# Redesigning a Nanobody Against Cas2

The target is the CRISPR-associated protein Cas2 from Alphaproteobacteria.

Target sequence: MAYFMINYDLEKSKDYQKLITELERLGAAKAALSSWFVELDNTTSEVRDHLSGFVDDDDILIVTAFITKPRYTRMKTPGHNWLNDRFN

Starting nanobody: QVQLVESGGGLVQAGGSLRLACIASGRILSSYAIAWFRQAPGKEREFVAAIRLSGGSTYYGESVKGRFTISRDNAKNTVYLQMNRLKPEDTAVYFCAAETLISRKAFQGKAVDFWGQGTQVTVSS

Backbone model:
């Protein structure tokens, strides 16, 4: 299993509900308004290729794999709990 | 969108063999895993076997290890389940399923994106 952070550009006129619904189905945890953590047994390219089907061609989607615990000042509760459950 | 069609079910005597096929069509990404689940009357669906389309890694439920083999024909988008030394307890409807990414919930039935219609396997004593 690998850890990924998913980021997208929160444009006020854009509807990201398709992406959000898919992230929730995958068990992802919201870390910020447009940032999520997810744990998958896939490559970074596989995750990007799949999630790209849930956004428009002109949307920004960034998929980042990580190993070490991210540091932060503030975070939405689901993302905070997600990190603490996985990094001891 | 993915469509999954099962075939190869039927009636067989205990100790016999059957080969199920799952034909996948539509948008099939290499990240997908194709799985078999089964459901006997009055029971919950049970994981049987899965294969990753990328790399070909295979997974088996404890009740079928050593008797069932899952494989893929890369040229045909077809996944096979070879079922040997069948027992009456293997009687069930067998479903092909697809999981688009492999999460912690993989192969538990709750992470399945697409289901086939099912094929009946009946093992007589």
């Amino acid at each position: 299993m690998a850890y990924f952070m998913i980021n997208y550009d929160l444009e006020k006129s854009k509807d990201y509900q398709k992406l959000i619904t898919e992230l929730e189905r995958l068990g992802a945890a919201k870390a910020a308004l447009s940032s999520w953590f997810v744990e998958l047994d896939n490559t970074t390219s596989e995750v990007r290729d799949h999630l790209s089907g849930f956004v428009d061609d002109d949307d920004i989607l960034i998929v980042t794999a990580f190993i070490t615990k991210p540091r932060y000042t503030r975070m939405k509760t689901p993302g905070h709990n997600w990190l603490n459950d996985r990094f001891n | 969108q993915v469509q999954l069609v099962e075939s190869g079910g039927g009636l067989v005597q205990a100790g016999g063999s059957l080969r199920l096929a799952c034909i996948a069509s539509g948008r099939i990404l290499s990240s997908y895993a194709i799985a078999w689940f089964r459901q006997a009357p009055g029971k919950e669906r049970e994981f049987v076997a899965a294969i990753r389309l990328s790399g070909g890694s295979t997974y088996y439920g404890e009740s079928v290890k050593g008797r069932f083999t899952i494989s893929r024909d890369n040229a045909k988008n077809t996944v096979y389940l070879q079922m040997n030394r069948l027992k009456p307890e293997d009687t069930a409807v067998y479903f092909c399923a697809a999981e688009t990414l492999i999460s912690r919930k993989a192969f538990q039935g709750k992470a399945v994106d697409f289901w086939g219609q099912g094929t009946q396997v009946t093992v007589s004593s």

Every structure and outcome described here is computed, not measured in a laboratory; residues are numbered sequentially along each chain.

## G55->D and S103->P

What happens when G55 in CDR2 becomes aspartate and S103 in CDR3 becomes proline?

Prediction: the modelled interaction gets weaker, so the starting design remains the parent. There, G55 has no steady contact with the target, and S103 only brushes the target's M1, L26, E39 and L40. The candidate's pose is too uncertain to show what D55 or P103 would touch, so the contacts don't explain the loss.

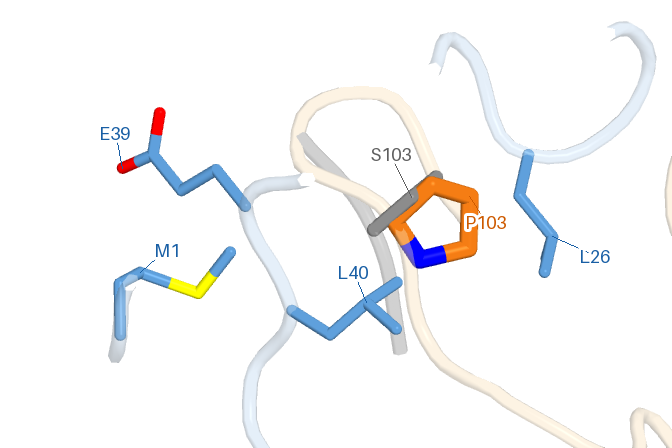
S103->P beside target residues M1, L26, E39 and L40, with the old side chain in gray, the new one in orange and the target in blue. The close-ups each come from a single predicted structure, whose polar contacts are dashed; the text counts only contacts that most of the models share.

## R52->T and L101->H

How does the parent respond to threonine at R52 in CDR2 and histidine at L101 in CDR3?

Prediction: the modelled interaction gets much weaker, and the parent stays. R52 forms a salt bridge with the target's D41 and its side chain hydrogen-bonds to that residue's backbone. L101 packs against L26, L40, N42, V47 and H50. The new arrangement can't be read reliably. A likely reason is that threonine has no charge to offer D41, while histidine is more polar than the leucine it replaces.

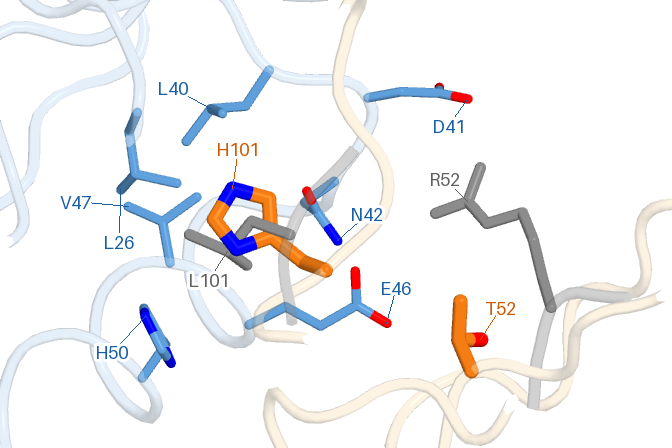
R52->T and L101->H near target residues L26, L40, D41, N42, E46, V47 and H50.

## Y59->M, I102->L and S103->N

Is the interface sensitive to methionine at Y59 in CDR2, together with leucine at I102 and asparagine at S103 in CDR3?

Prediction: this candidate is computed to be unfavorable against the parent, which is kept. I102 packs on the target's D41 and makes backbone hydrogen bonds to D41 and N42. S103 has only light contact, and Y59 has none that is steady. No dependable pose shows what replaces them. I102->L keeps a greasy side chain of the same size, so its chemistry alone offers no clear reason.

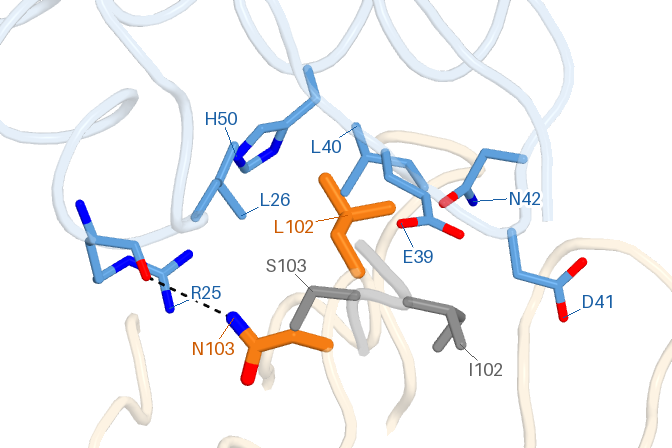
I102->L and S103->N near target residues R25, L26, E39, L40, D41, N42 and H50.

## R52->G, T100->V and L101->A

What if R52 becomes glycine while, in CDR3, T100 becomes valine and L101 becomes alanine?

Prediction: the modelled interaction gets far weaker, leaving the parent in place. The parent's R52 pairs with the target's D41, T100 hydrogen-bonds to R25 and H50, and L101 fills a largely greasy patch around L26, L40 and V47. All three substitutions shorten a side chain or remove polar groups, which probably costs contact. The pose is uncertain, however, and the three effects can't be separated.

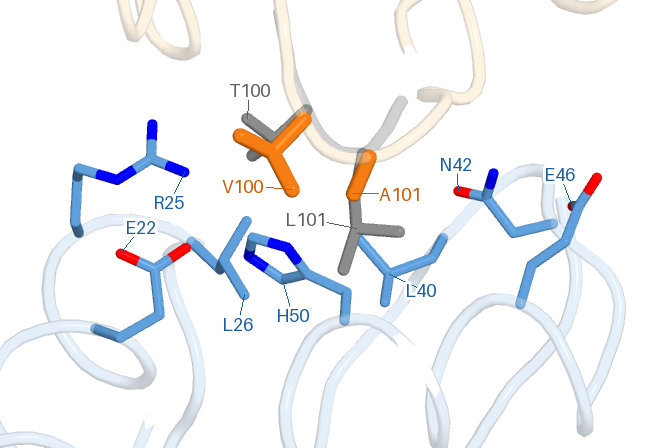
T100->V and L101->A, with the candidate laid onto the parent's pose, near target residues E22, R25, L26, L40, N42, E46 and H50.

## S30->P, Y59->W and R104->W

Consider proline at S30 in CDR1, tryptophan at Y59 in CDR2 and tryptophan at R104 in CDR3. How does the set fare?

Prediction: it is computed to be unfavorable, and the parent carries on. R104 packs on the target's M1 and E39 and forms a salt bridge with E39; S30 merely grazes E46, and Y59 has no steady contact. Tryptophan is uncharged, so losing the attraction to E39 may contribute, though no trustworthy pose confirms it.

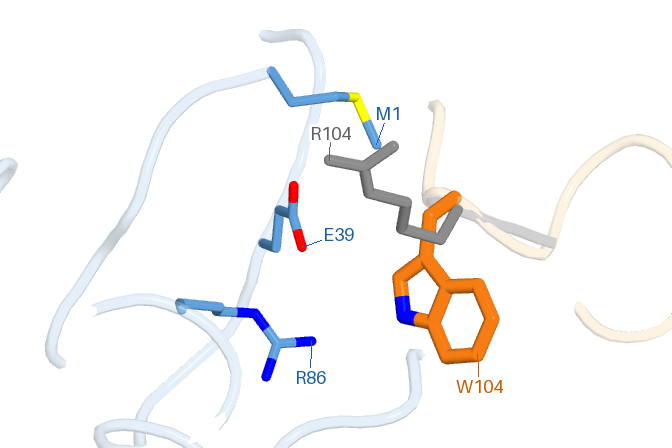
R104->W near target residues M1, E39 and R86.

## Y32->L and T100->H

Does the parent accept leucine at Y32 in CDR1 alongside histidine at T100 in CDR3?

Prediction: the modelled interaction gets weaker, so neither substitution is kept. Y32 makes only slight contact with the target's H50, whereas T100 packs on H50 and hydrogen-bonds to both R25 and H50. Those threonine contacts are the larger stake, but the candidate's pose is too unclear to say whether H100 replaces them or which substitution matters more.

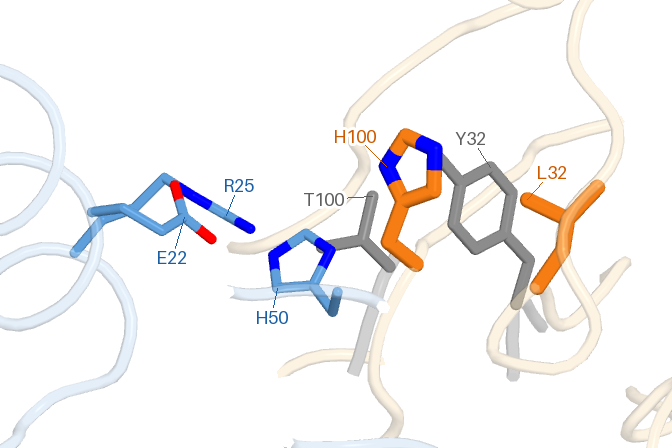
Y32->L and T100->H near target residues E22, R25 and H50.

## S30->R, Y59->W and L101->Y

What do arginine at S30, tryptophan at Y59 and tyrosine at L101 do together?

Prediction: the modelled interaction gets much weaker, and the parent is retained. L101 has the most contacts to lose, packing on the target's L26, L40, N42, V47 and H50. Tyrosine is bulkier and carries a polar hydroxyl, so it may suit this patch poorly. S30 lies near E46, where an added positive charge might have seemed helpful, but no reliable pose shows R30 using it.

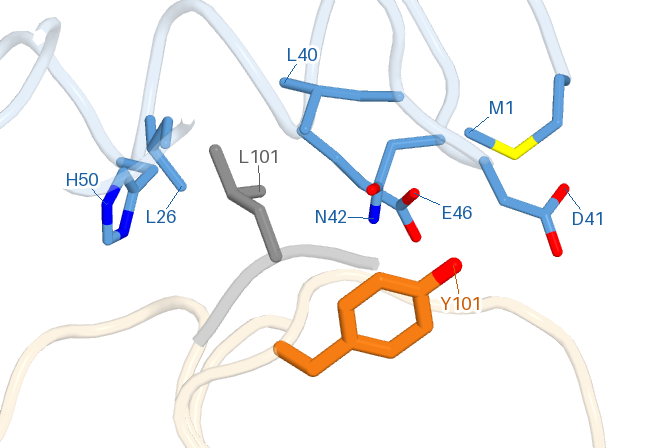
L101->Y near target residues M1, L26, L40, D41, N42, E46 and H50.

## S31->E, R104->D and D113->S

How does the interface take glutamate at S31 in CDR1, with aspartate at R104 and serine at D113 in CDR3?

Prediction: the candidate is computed to be unfavorable, and the parent holds its place. S31 packs on the target's E46, R104 has its salt bridge with E39, and D113 has one with R25, despite sitting near the like-charged E22. The likely problem is charge: E31 and D104 put negative groups near negative target residues, and S113 gives up the attraction to R25. The uncertain pose leaves their shares unknown.

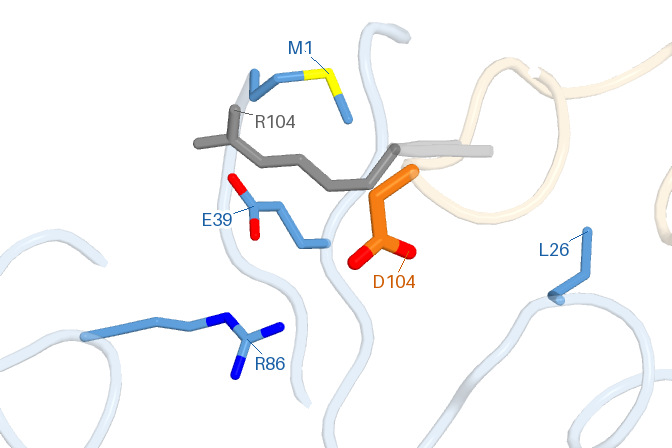
R104->D near target residues M1, L26, E39 and R86.

## Y32->R, R104->K and D113->Y

Can the parent's interface take arginine at Y32, lysine at R104 and tyrosine at D113?

Prediction: the modelled interaction gets far weaker, so the parent is unchanged. R104->K preserves the positive charge facing the target's E39, but D113->Y removes the negative charge that pairs with R25. That lost pairing is a plausible cost. Y32 has only light contact with H50, and the pose is too doubtful to trace any new contacts.

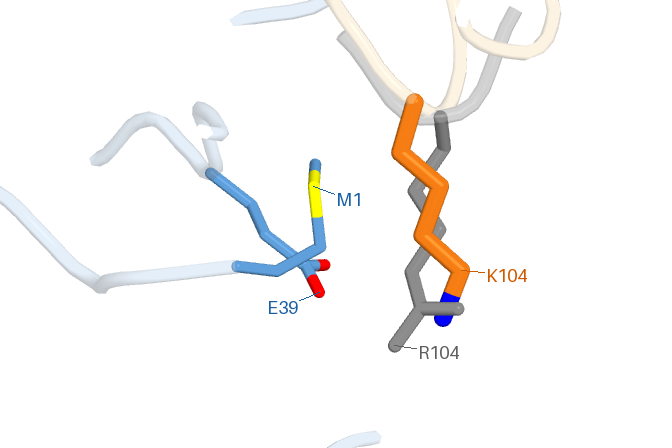
R104->K near target residues M1 and E39.

## S30->T, Y59->I and R104->Y

What follows from threonine at S30, isoleucine at Y59 and tyrosine at R104?

Prediction: the modelled interaction gets weaker, and the parent remains. The main contact at stake is R104 with the target's M1 and E39, since S30 barely meets E46 and Y59 has no steady partner. Tyrosine can't form arginine's salt bridge with E39, which may matter, but there is no confident structure to test the idea.

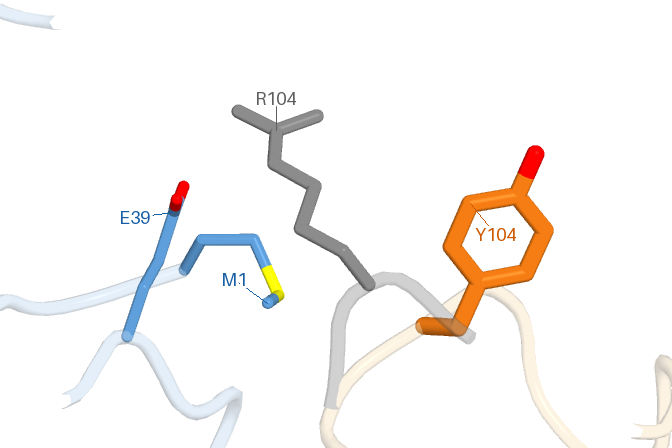
R104->Y near target residues M1 and E39.

## S57->K, T100->K and F107->R

What changes with lysine at S57 in CDR2, lysine at T100 in CDR3 and arginine at F107 in CDR3?

Prediction: the modelled interaction gets much stronger, and this candidate becomes the parent. K57, replacing a residue without steady contact, forms a salt bridge with the target's D41, and Y59 now packs on and hydrogen-bonds to D41. R52 loses its own contacts with D41. K100 still packs on H50 but lacks threonine's hydrogen bonds, while R107 has no steady contact. The opposite charges of K57 and D41 probably help, though the three substitutions share the credit.

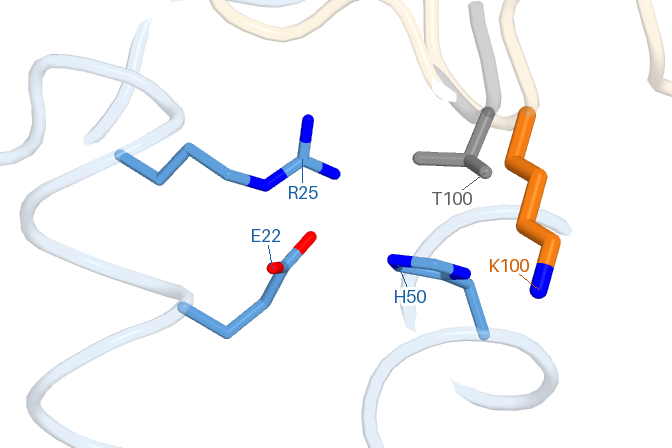
T100->K near target residues E22, R25 and H50.

## G55->D, E99->L and S103->P

In the new parent, what is the effect of aspartate at G55, leucine at E99 and proline at S103?

Prediction: the set is computed to be favorable, and it becomes the parent. P103 packs on the target's L26 and L40, where S103 had only light contact. R52 regains its salt bridge and side-chain hydrogen bond with D41, giving up a salt bridge with E46. Nonpolar proline plausibly suits the two leucines. Yet G55->D and S103->P weakened the starting design, so the benefit may depend on E99->L, the changed background or both.

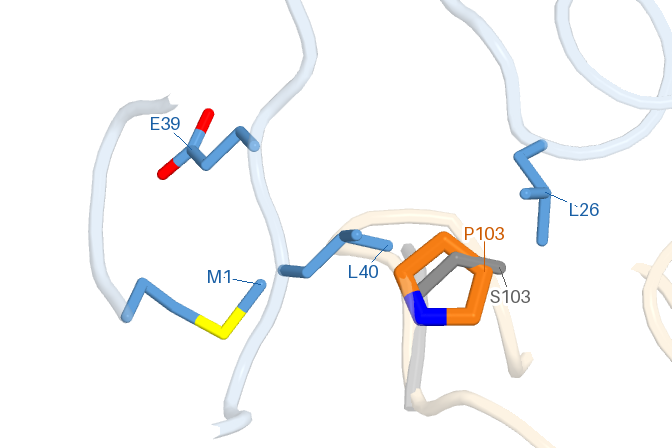
S103->P near target residues M1, L26, E39 and L40.

## L53->W and K105->P

How does the parent fare with tryptophan at L53 in CDR2 and proline at K105 in CDR3?

Prediction: the modelled interaction gets far weaker, so the parent stays. Neither position has steady target contact before or after. Elsewhere, S31 loses its packing on the target's E46, P103 its packing on L26, and R104 a backbone hydrogen bond with E39. R107 gains packing on L26 and G27, and K100 gains a backbone hydrogen bond to N42. This mixed exchange doesn't explain so large a drop.

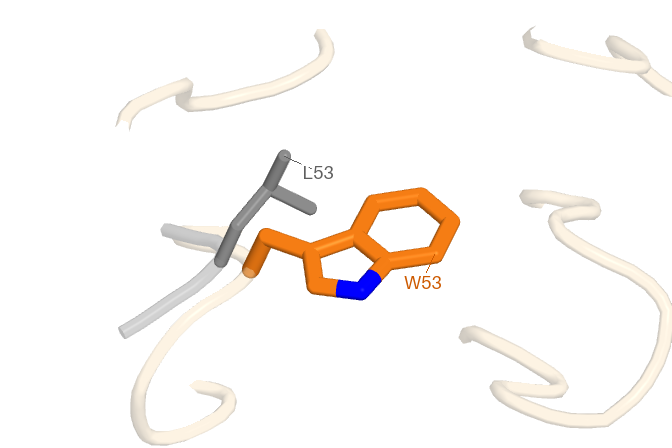
L53->W, with no target residue close enough to be drawn.

## L29->F, L53->W and K105->P

What if the same two substitutions are joined by phenylalanine at L29 in CDR1?

Prediction: the modelled interaction is essentially unchanged, and the parent is kept. Since the only difference from the preceding candidate is L29->F, that substitution offsets the large loss in this setting. How it does so isn't visible: F29 has no steady contact with the target, and neither do W53 and P105. R107 gains packing on G27, while P103, R104 and K110 each lose a contact.

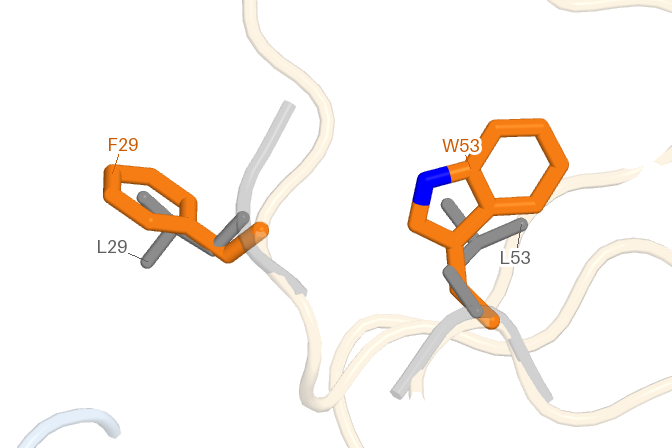
L29->F and L53->W, with no target residue close enough to be drawn.

## K105->P and G109->L

Here L29 and L53 are left alone. What do proline at K105 and leucine at G109, both in CDR3, do?

Prediction: the modelled interaction gets stronger, and this candidate becomes the parent. Neither new residue has steady contact with the target. Instead, R107's side chain gains a hydrogen bond to the backbone of E24 and packs on G27. Losses at P103, R104 and K110 match those of the preceding candidate, so they needn't be costly. The substitutions may act indirectly, through the loop's shape, but their separate effects are unknown.

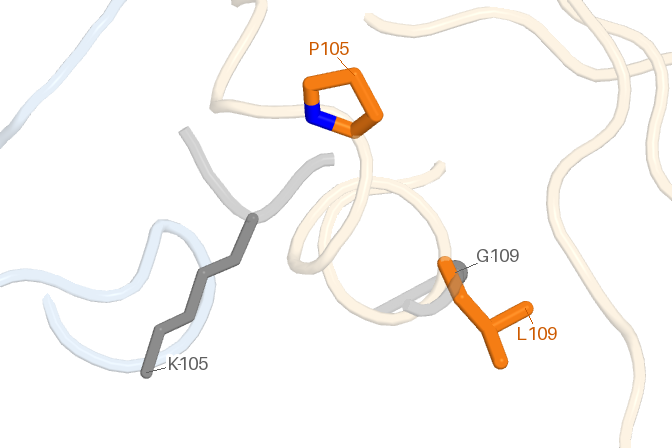
K105->P and G109->L, with the old binder laid onto the new pose and no target residue close enough to be drawn.

## S31->R, R104->K and R107->K

Do arginine at S31 and lysine at both R104 and R107 suit this parent?

Prediction: the candidate is computed to be unfavorable, and the parent stays. K104 forms a salt bridge with the target's E39, where R104 sat near the like-charged R86. But R31 loses S31's packing on E46, and K107 loses R107's contacts with E24, R25, L26 and G27. Lysine keeps the charge but has fewer hydrogen-bonding groups than arginine, a likely disadvantage at 107.

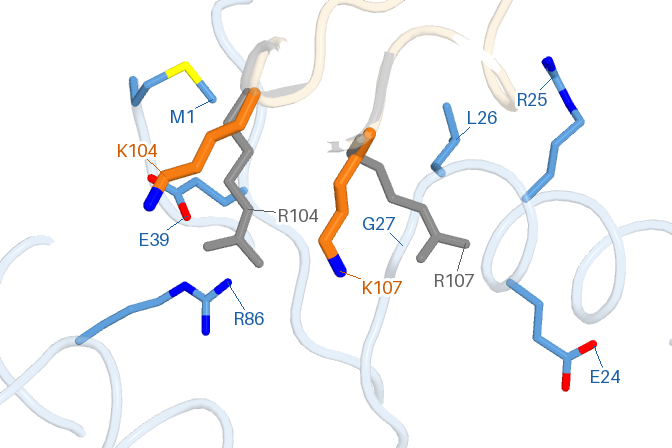
R104->K and R107->K near target residues M1, E24, R25, L26, G27, E39 and R86.

## S31->N and R107->T

What happens with asparagine at S31 and threonine at R107?

Prediction: the modelled interaction gets weaker, so the parent is retained. N31 still packs on the target's E46, but T107 makes none of R107's steady contacts: the hydrogen bonds to the backbones of E24 and R25, and the packing on L26 and G27. Threonine's shorter side chain is the likelier cause, though the two substitutions weren't separated.

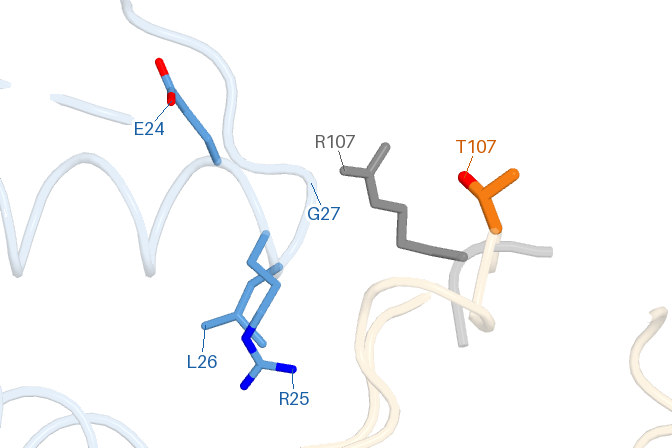
R107->T near target residues E24, R25, L26 and G27.

## R52->W, R107->T and V112->Y

And tryptophan at R52, threonine at R107 and tyrosine at V112 in CDR3?

Prediction: the modelled interaction gets far weaker, and the parent stands. R52 and R107 both have side-chain contacts to lose, with the target's D41 and with the E24 to G27 stretch. V112 contributes a backbone hydrogen bond to R25. Tryptophan can't replace arginine's charge beside D41, a probable cost, but the pose is too uncertain to divide the blame.

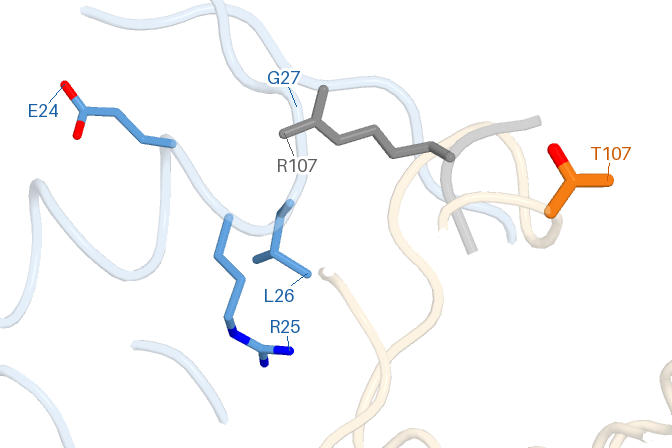
R107->T, with the candidate laid onto the parent's pose, near target residues E24, R25, L26 and G27.

## The Final Design

The best design overall is the one completed by K105->P and G109->L. Its modelled interaction is far stronger than that of the starting nanobody.

Final nanobody: QVQLVESGGGLVQAGGSLRLACIASGRILSSYAIAWFRQAPGKEREFVAAIRLSDGKTYYGESVKGRFTISRDNAKNTVYLQMNRLKPEDTAVYFCAALKLIPRPARQLKAVDFWGQGTQVTVSS

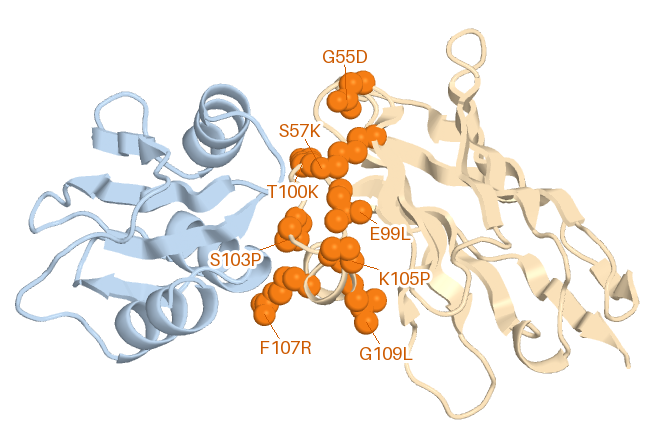
The whole final complex, with the target in pale blue, the binder in pale orange and the side chains that differ from the start as orange spheres.

## What This Target Wants from a Binder

The predictions favor positive and hydrogen-bonding side chains around the target's D41. R52 and K57 supply the charge, and Y59 adds a hydrogen bond and packing. Every candidate that replaces R52 falls far behind, though always with other substitutions alongside.

At 101, they favor leucine against L26, L40, N42, V47 and H50. Histidine, alanine and tyrosine all appear in much weaker candidates, again never alone. Beside it, I102 contributes packing and backbone hydrogen bonds. Position 100 is less clear: lysine belongs to a successful set, valine and histidine to weaker ones.

At 107, arginine reaching E24, R25, L26 and G27 looks worth keeping once the loop allows it; lysine and threonine lose those contacts. D113 offers a negative partner for R25, and both sets that remove it weaken the modelled interaction. S31 packs on E46, where glutamate and arginine both appear in weaker sets.

Some advice is conditional. Proline at 103 accompanies both a loss and a gain, so its value depends on its surroundings. R104's replacements all sit in weaker candidates, yet the final design lacks its original salt bridge with E39, so its role is unsettled. L53->W is best avoided without a compensating change such as L29->F. Above all, the predictions warn against removing charges that pair with D41 or R25, and against trimming the greasy contact at 101.